# Side-chain recognition between a minibinder and FliW

The starting design was a 93-residue minibinder that lay against flagellar assembly factor FliW from Jeotgalibacillus, using a short strand and three helices.

Target sequence: MQTKYHGEIELDKISIITFDEGIPGFPNHKSFVLLPIEQDIAFSVLQSTDEPGIAFIIVNPFDFKPDYEVDIPDHVVAALEIERPDQVEIFTILTVHSPFENTTANLQAPVVVNIIKRKAKQLIINDSSYTPKHSIFKPKHLPVQEGK

Starting binder sequence: NSIRQEARPSLTPEEYIERAKRLIRMFFEARRRGDSDIRVGFILDSIKFALNRVAYLMGFPAEDLLAIVDDNIDDEEGFLEAMEELAEEVARQ

The predicted pose of the binder on its target:
């Protein structure tokens, strides 16, 4: 399988994650793989199995915003077959900029993954205190209220 | 039934520094192997992210720690030595 960031990979050894409703903007792309880069690398890639050019760079938001909260609604819990909180991994999609220090994370739309059942959904949070463009780095000069 | 996702335990500043040292070795090895610019970039960005976490947790100016990356981008031994110096500074706090 061709990928955007990992070249050609063997798909038969990689567990697929199913997005039954796709991802917003990509409703017909329901089959993804989570490609770790390596241990200690904070970033991962959510790669479409159907289209090599469709891939999202993701990060665990708790690594840069420890007070981040996601309330997973009952219908999502049921759809993802979540039985326990430790089955859940939360990621946010990055918008990568050059220089990398300008990179932002979409805190309004976390990707919720059941790592056991291999099902996922991009959830939309109605809490307006979160921003779609949260800086993952601290401001250079004075603290500002970015990505509340 | 709804579930609130809880934060996972954070690494300590010392653990982020040890992670940074492993990533620095990985960065220079990947460059010597001629790995793709994209993979090399991910490793470099992960170093910057770990140092940003140290700066946040210690209250250090993030720009001072990130400057270590620019100052040592082509000097593996110097980069690792700077991480040891940072670890000593962290331990003094």
């Amino acid at each position: 399988m061709q990928t955007k960031y990992h070249g050609e990979i063997e798909l038969d050894k990689i567990s697929i994650i199913t997005f039954d409703e796709g991802i917003p903007g990509f409703p017909n792309h329901k089959s993804f793989v989570l490609l770790p880069i390596e241990q200690d690398i904070a970033f991962s890639v959510l790669q479409s199995t159907d289209e090599p050019g469709i891939a999202f760079i993701i990060v665990n938001p708790f690594d840069f915003k420890p007070d981040y909260e996601v309330d997973i609604p009952d219908h999502v819990v049921a759809a993802l077959e979540i039985e326990r909180p430790d089955q859940v991994e939360i990621f946010t999609i990055l918008t990568v900029h050059s220089p990398f220090e300008n990179t932002t994370a979409n805190l309004q739309a976390p990707v919720v993954v059941n790592i056991i059942k291999r099902k996922a959904k991009q959830l939309i949070i109605n809490d307006s205190s979160y921003t779609p463009k949260h800086s993952i780095f601290k401001p250079k000069h004075l603290p500002v209220q970015e990505g509340k | 039934n709804s579930i609130r996702q809880e934060a996972r335990p954070s690494l300590t500043p010392e653990e982020y520094i040890e992670r940074a040292k492993r990533l620095i070795r990985m960065f220079f090895e990947a460059r010597r192997r001629g790995d793709s610019d994209i993979r090399v970039g991910f490793i470099l960005d992960s170093i910057k992210f770990a140092l940003n976490r140290v700066a946040y947790l210690m209250g250090f100016p993030a720009e001072d720690l990130l400057a270590i990356v620019d100052d040592n981008i082509d000097d593996e031994e110097g980069f690792l030595e700077a991480m040891e110096e940072l670890a000593e500074e962290v331990a003094r706090q």

All structures and binding outcomes here were computed, not measured, with each outcome resting on the assessment of a predicted interface.

The binder's strand, Ile3 to Gln5, paired with the backbone of target Val70 and Ile72. Its first helix faced an acidic target loop, where binder Arg19 and Arg22 formed salt bridges with Asp40. The second helix laid binder Phe42 and Phe49 across a largely hydrophobic target surface that included Phe43, Ile57, Phe64 and Ile136, while the third reached target Glu101 and Phe137.

## 1. Leu23 to Phe

Leu23, in the binder's first helix, rested against target Asp40 and Ile41. With Phe there, the variant ranked worse than the starting design and was dropped. It could not be placed reliably on the target, so crowding of the loop by the larger ring is only a possible explanation.

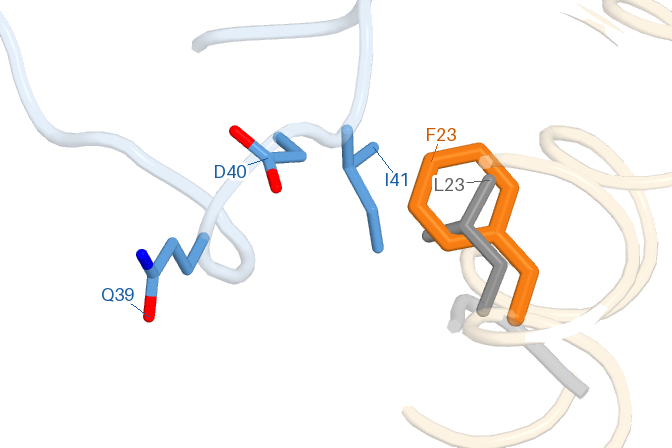
Leu23 to Phe near target Gln39, Asp40 and Ile41, with the old side chain gray, the new one orange and target residues blue. In every panel, a dashed line is a polar contact in that particular model; the discussion ignores those that don't recur across predictions.

## 2. Arg4 to Asn

On the binder's strand, Arg4 formed salt bridges with target Glu69 and Asp71. Substituting Asn left predicted binding about the same, and Arg stayed. Asn4 found no lasting partner and some neighboring contacts lapsed, which suggests that these salt bridges contributed little overall.

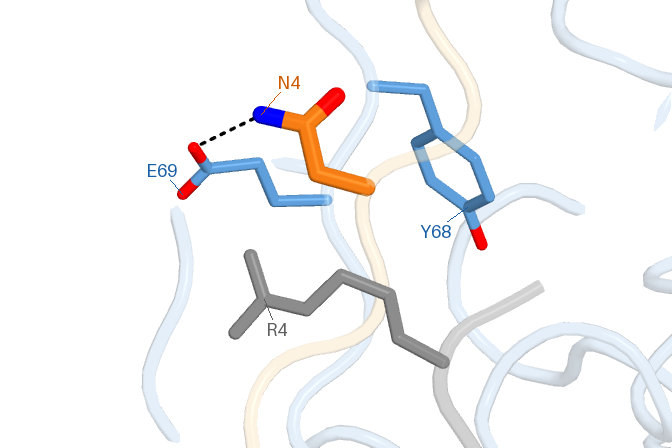
Arg4 to Asn near target Tyr68 and Glu69, with the old binder laid onto the new pose.

## 3. Asn52 to Ser

Binder Asn52, in the second helix, hydrogen-bonded to the backbone of target Ile136 and touched Phe137. The Ser variant ranked about level with the starting design and was not adopted. The shorter side chain still met Phe137 but lost the hydrogen bond, which was apparently dispensable.

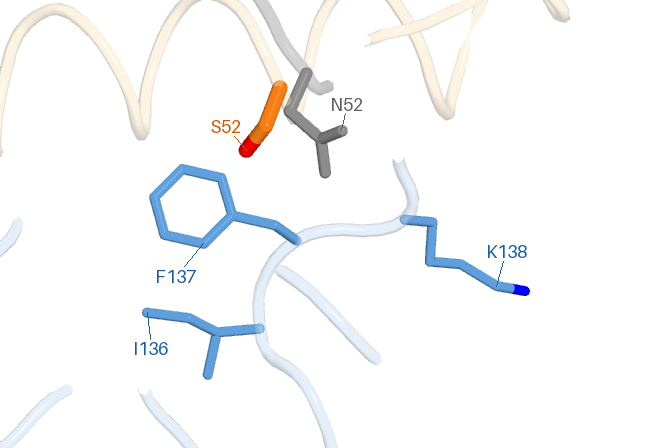
Asn52 to Ser beside target Ile136, Phe137 and Lys138.

## 4. Arg53 to Asn and Tyr56 to Met

In the binder's second helix, Arg53 hydrogen-bonded to the backbone of target Asp63, and Tyr56 grazed target Lys138. Changing them to Asn and Met, respectively, gave a better predicted binder, which became the best design so far.

Asn53 only brushed Asp63, whereas Met56 settled against target Phe64. Among other shifts, binder Phe49 gained contact with target Val59, and binder Met26 lost contact with target Ile41. A flexible, nonpolar Met may suit this hydrophobic edge, but neither substitution was tested alone.

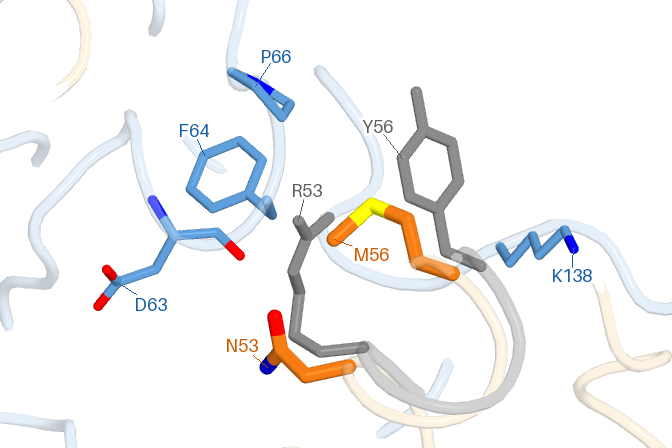
Arg53 to Asn and Tyr56 to Met with target Asp63, Phe64, Pro66 and Lys138.

## 5. Arg22 to Leu

Leu replaced binder Arg22, a salt-bridge partner of target Asp40. By the model, this variant was far less likely to bind than the best design so far, and it was discarded. No dependable binding arrangement emerged, plausibly because Leu offered neither charge nor side-chain hydrogen bonds to the carboxylate.

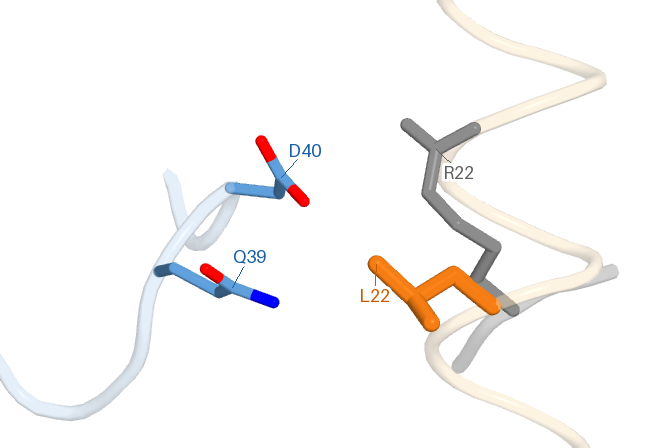
Arg22 to Leu opposite target Gln39 and Asp40.

## 6. Arg22 to Tyr

The same Arg22, paired with target Asp40, was next changed to Tyr. Predicted binding diminished sharply, so Arg remained. The binder's placement was again uncertain. Tyr can donate a hydrogen bond but is neutral like Leu, so both results point to a need for Arg's charge or reach.

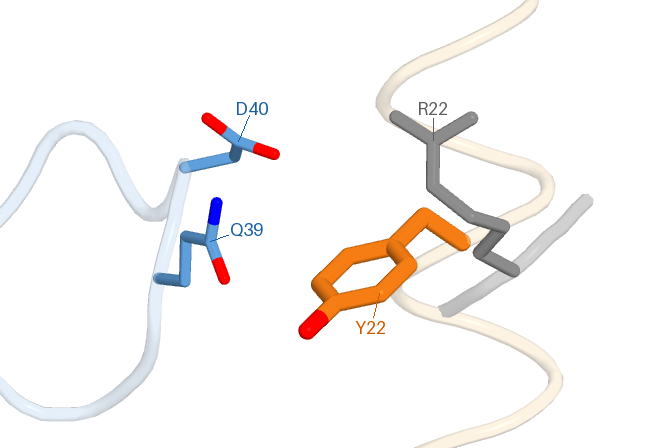
Arg22 to Tyr opposite target Gln39 and Asp40.

## 7. Arg4 to His

Binder Arg4 now lay along target Glu69 while pairing with both it and Asp71. His made no appreciable difference to the ranking and was not carried forward. It kept the Glu69 contact and hydrogen-bonded to Asp71, consistent with a position that did not need a full positive charge.

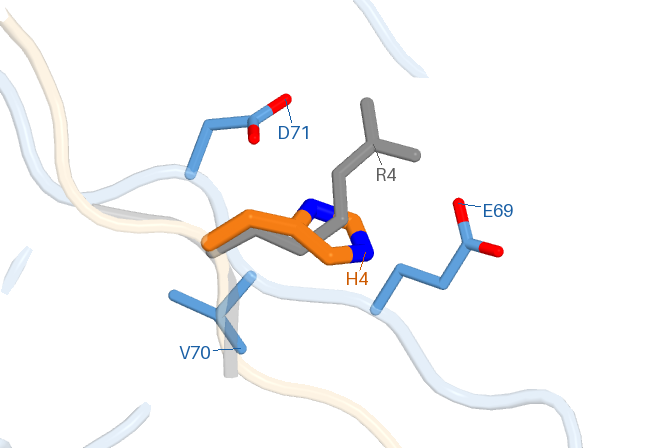
Arg4 to His alongside target Glu69, Val70 and Asp71.

## 8. Ile3 to Phe and Gln5 to Lys

Binder Ile3 nestled among target Val77, Ile82 and Pro85, while binder Gln5 touched target Val88 and Ile90 and hydrogen-bonded to the Val88 backbone. With Phe3 and Lys5, the variant was predicted to bind about equally well, and neither was kept.

Phe3 lost Ile82, whereas Lys5 kept Ile90 and the bond to Val88 and reached target Phe62. The backbone pairing survived, which may explain the tolerance, although opposing effects could have cancelled.

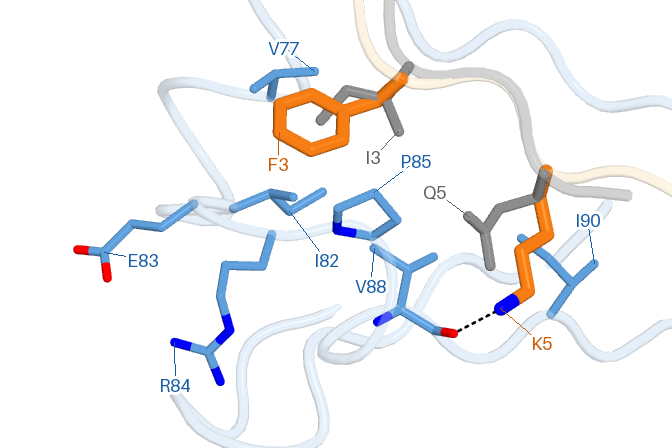
Ile3 to Phe and Gln5 to Lys among target residues including Val77, Ile82, Pro85, Val88 and Ile90.

## 9. Arg39 to Tyr

Early in the binder's second helix, Arg39 formed a salt bridge with target Glu38. Tyr was predicted to boost binding, and this variant became the best design so far. Tyr39 lay against target Ile37 and Glu38 and hydrogen-bonded to the latter. It probably helped by adding ring packing while preserving a polar link to the acid.

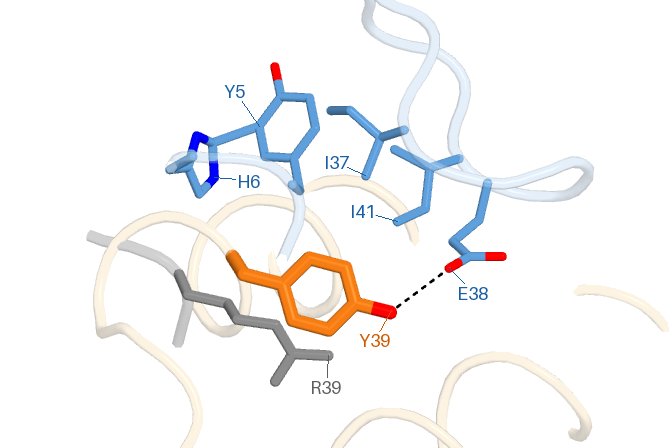
Arg39 to Tyr with target Tyr5, His6, Ile37, Glu38 and Ile41.

## 10. Arg4 to Glu

Glu reversed the charge of binder Arg4, still salt-bridged to target Glu69 and Asp71. The ranking hardly moved, and Arg was retained. Glu4 sat near the like-charged Glu69, and binder Ile3 lost contact with target Ile82. Water may have screened the repulsion, in keeping with the indifference to Asn and His here.

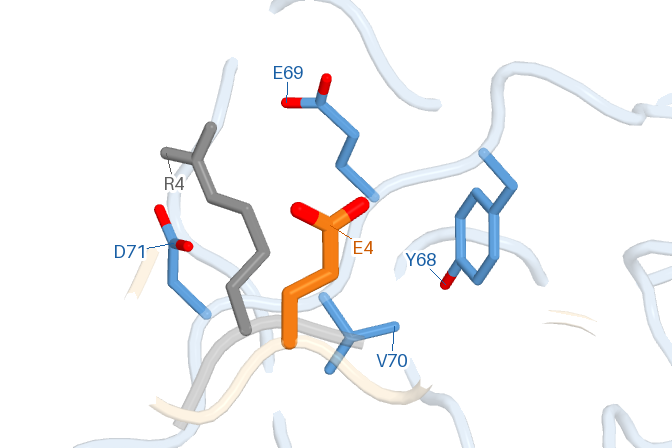
Arg4 to Glu beside target Tyr68, Glu69, Val70 and Asp71.

## 11. Arg8 to Asp

Arg8, in the loop after the binder's strand, made only glancing contact with target Asn60 and Glu89. The Asp variant was a poorer predicted binder and was set aside. Asp8 had no persistent partner, although binder Asn1 gained a backbone-to-backbone bond with target Asp74. The contacts do not readily explain the decline; longer-range repulsion from Glu89 is one possibility.

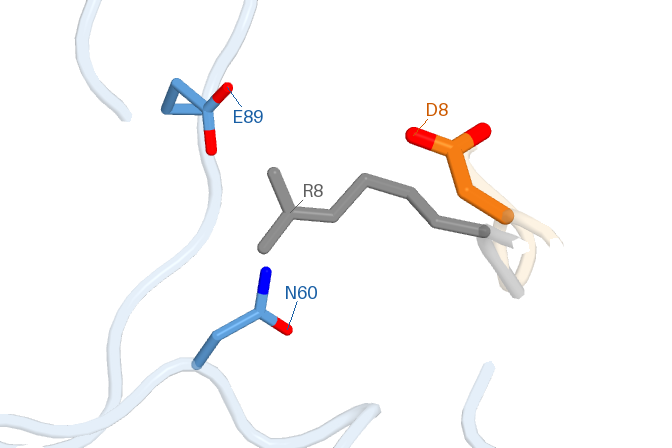
Arg8 to Asp near target Asn60 and Glu89.

## 12. Glu6 to Asn and Ala55 to Arg

Binder Glu6 lay close to the similarly charged target Glu69, and binder Ala55 just reached target Lys138. Together, Asn6 and Arg55 left predicted binding essentially unchanged and were not adopted. Asn6 skimmed target Phe62, Tyr68 and Glu69, Arg55 held no stable contact, and changes elsewhere were mixed. Removing the like-charge pair thus brought no evident benefit in this combination.

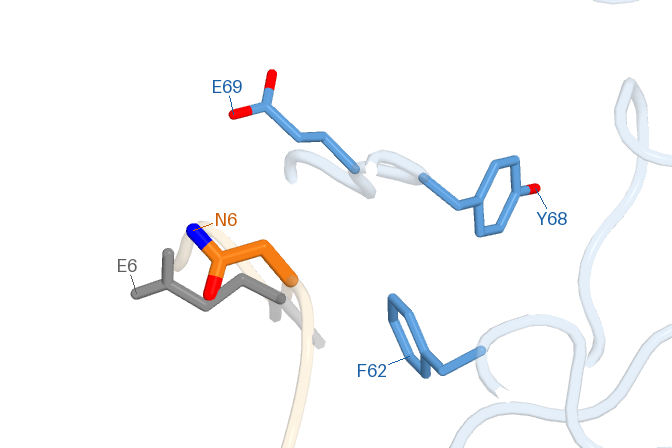
Glu6 to Asn near target Phe62, Tyr68 and Glu69.

## 13. Asp45 to Tyr

Asp45, midway along the binder's second helix, touched target Phe100. With Tyr in its place, the variant ranked far better and became the best design so far.

Tyr45 fitted against target Phe43, Phe100, Ile136 and Phe137. Elsewhere, binder Met26 regained target Ile41, while binder Tyr39 lost target Ile37. A carboxylate is costly to bury among nonpolar groups, so the gain likely came from removing that charge and filling the hydrophobic site with an aromatic ring.

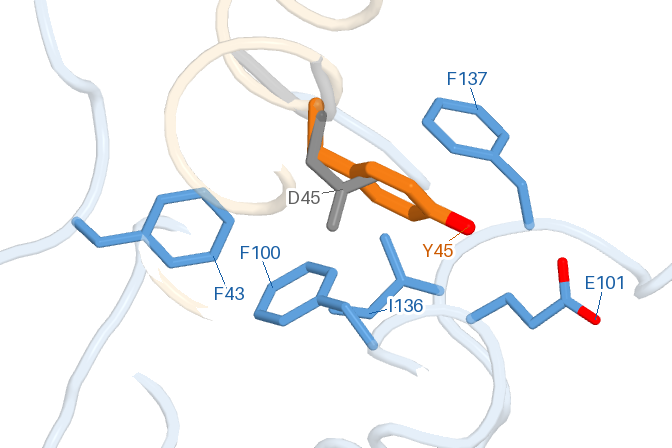
Asp45 to Tyr among target Phe43, Phe100, Glu101, Ile136 and Phe137, with the old binder laid onto the new pose.

## 14. Ala7 to Phe

The binder's loop residue Ala7 sat against target Phe62 and Pro66. Enlarging it to Phe gave a comparable predicted binder, so Ala stayed. Phe7 touched Pro66 but no longer Phe62, suggesting that the extra bulk found no additional surface to cover.

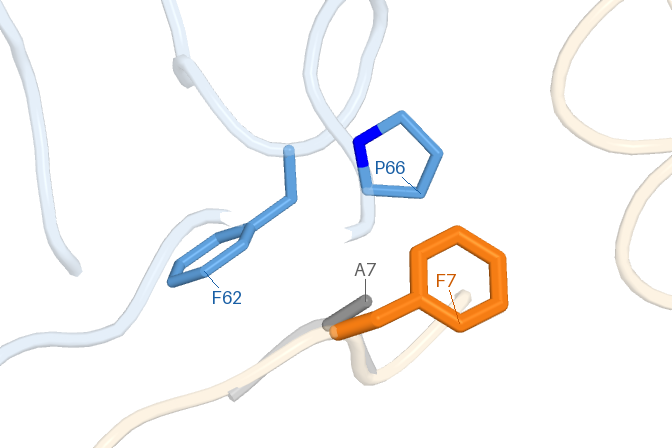
Ala7 to Phe beside target Phe62 and Pro66.

## 15. Arg19 to Tyr

Binder Arg19 leaned on target Asp40 and formed a salt bridge with it. The Tyr variant was predicted to bind far worse and was rejected. Its position on FliW could not be established with confidence. As at position 22, the likely cause was the loss of a positive partner for Asp40.

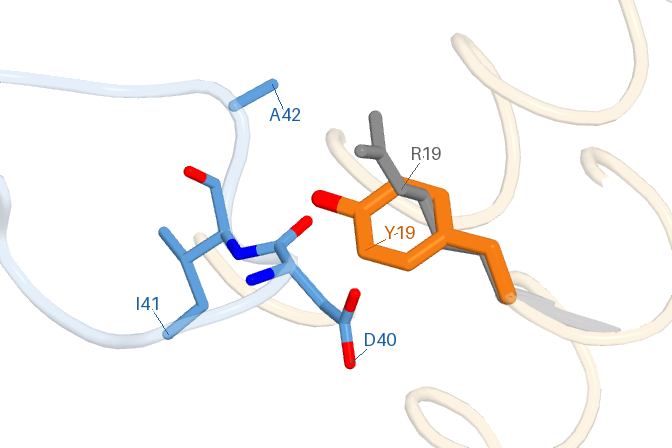
Arg19 to Tyr near target Asp40, Ile41 and Ala42, with the variant laid onto the earlier design's pose.

## 16. Gln5 to Met

Binder Gln5 now hydrogen-bonded to the backbone of target Pro85 and touched Val88 and Ile90. Met ranked about the same and was not kept. It preserved the backbone pairing with target Val70 and contacted Ile72, Pro85, Val88 and Ile90, so added nonpolar packing may have offset the lost hydrogen bond.

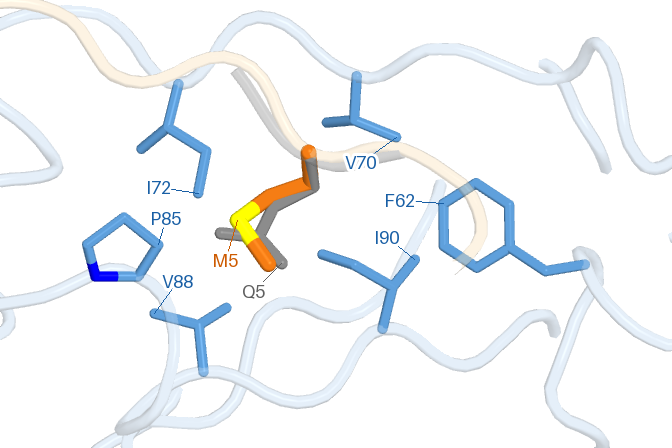
Gln5 to Met among target Phe62, Val70, Ile72, Pro85, Val88 and Ile90.

## 17. Ser2 to Gly and Ser46 to Glu

The backbone of binder Ser2 hydrogen-bonded to target Asp74, while binder Ser46 touched target Ile41 and bonded to the Ala42 backbone. Introducing Gly2 and Glu46 made binding far less likely, by the model, and both were dropped.

Glu46 kept the contacts of Ser46 but also pressed against target Asp40. The binder shifted, its Ile3 pairing with target Val70 in place of Ile72, and Gly2 scarcely met the target. Crowding and repulsion near Asp40, a more flexible terminus, or both could have been responsible.

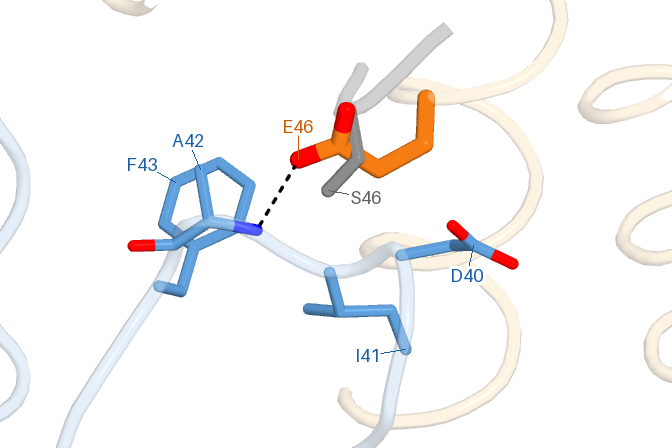
Ser46 to Glu against target Asp40, Ile41, Ala42 and Phe43.

## 18. Ser46 to Ala

Changing binder Ser46 alone to Ala removed the hydroxyl that bonded to the backbone of target Ala42. This variant ranked far worse, and Ser was retained. Ala46 still touched target Ile41, but the hydrogen bond was gone, and binder Asp37 lost its hold on target Pro99 and Phe100. The site appears to need a hydrogen-bonding group, and perhaps a small one, since that bond persisted in the poorly ranked Gly2 and Glu46 variant.

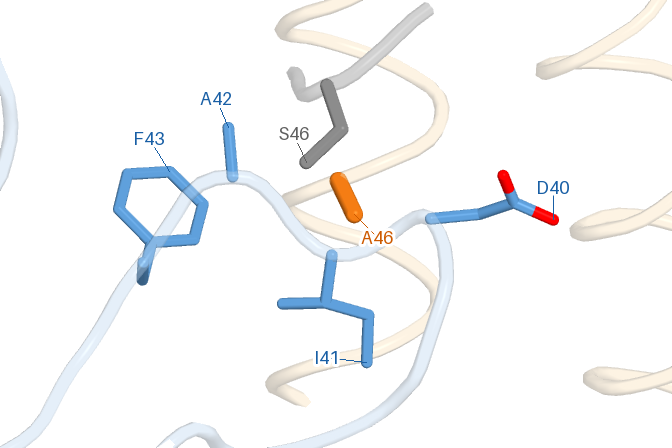
Ser46 to Ala against target Asp40, Ile41, Ala42 and Phe43.

## The final design and what FliW favors

Variant 13 was the best overall, combining Arg39 to Tyr, Asp45 to Tyr, Arg53 to Asn and Tyr56 to Met. It ranked far better than the starting design, and its interface was predicted with confidence.

Final binder sequence: NSIRQEARPSLTPEEYIERAKRLIRMFFEARRRGDSDIYVGFILYSIKFALNNVAMLMGFPAEDLLAIVDDNIDDEEGFLEAMEELAEEVARQ

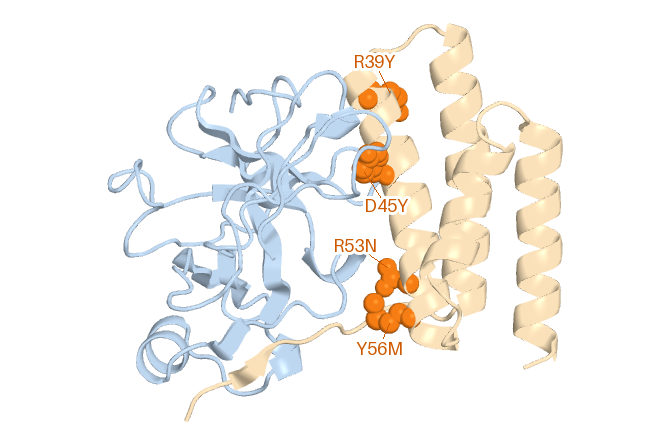
The final complex, with the target pale blue, the binder pale orange and side chains that differ from the start as orange spheres.

The predictions favor an aromatic face on the binder's second helix. Tyr45 brought the largest gain, joining the unvaried Phe42 and Phe49 on the hydrophobic surface around target Phe43, Phe100, Ile136 and Phe137. At the margins, they favor binder Tyr39 beside target Glu38, and binder Asn53 and Met56 as a pair.

They also favor precise polar partners for the target's loop: binder Arg19 and Arg22 for Asp40, and the small hydroxyl of binder Ser46 for the Ala42 backbone. The binder's strand appears more permissive, especially at positions 4 and 5, provided its backbone pairing holds. By the model, the choices to avoid in the binder are neutral replacements for Arg19 or Arg22, loss of the Ser46 hydroxyl, a bulky Phe at position 23, and Asp at position 8 or 45.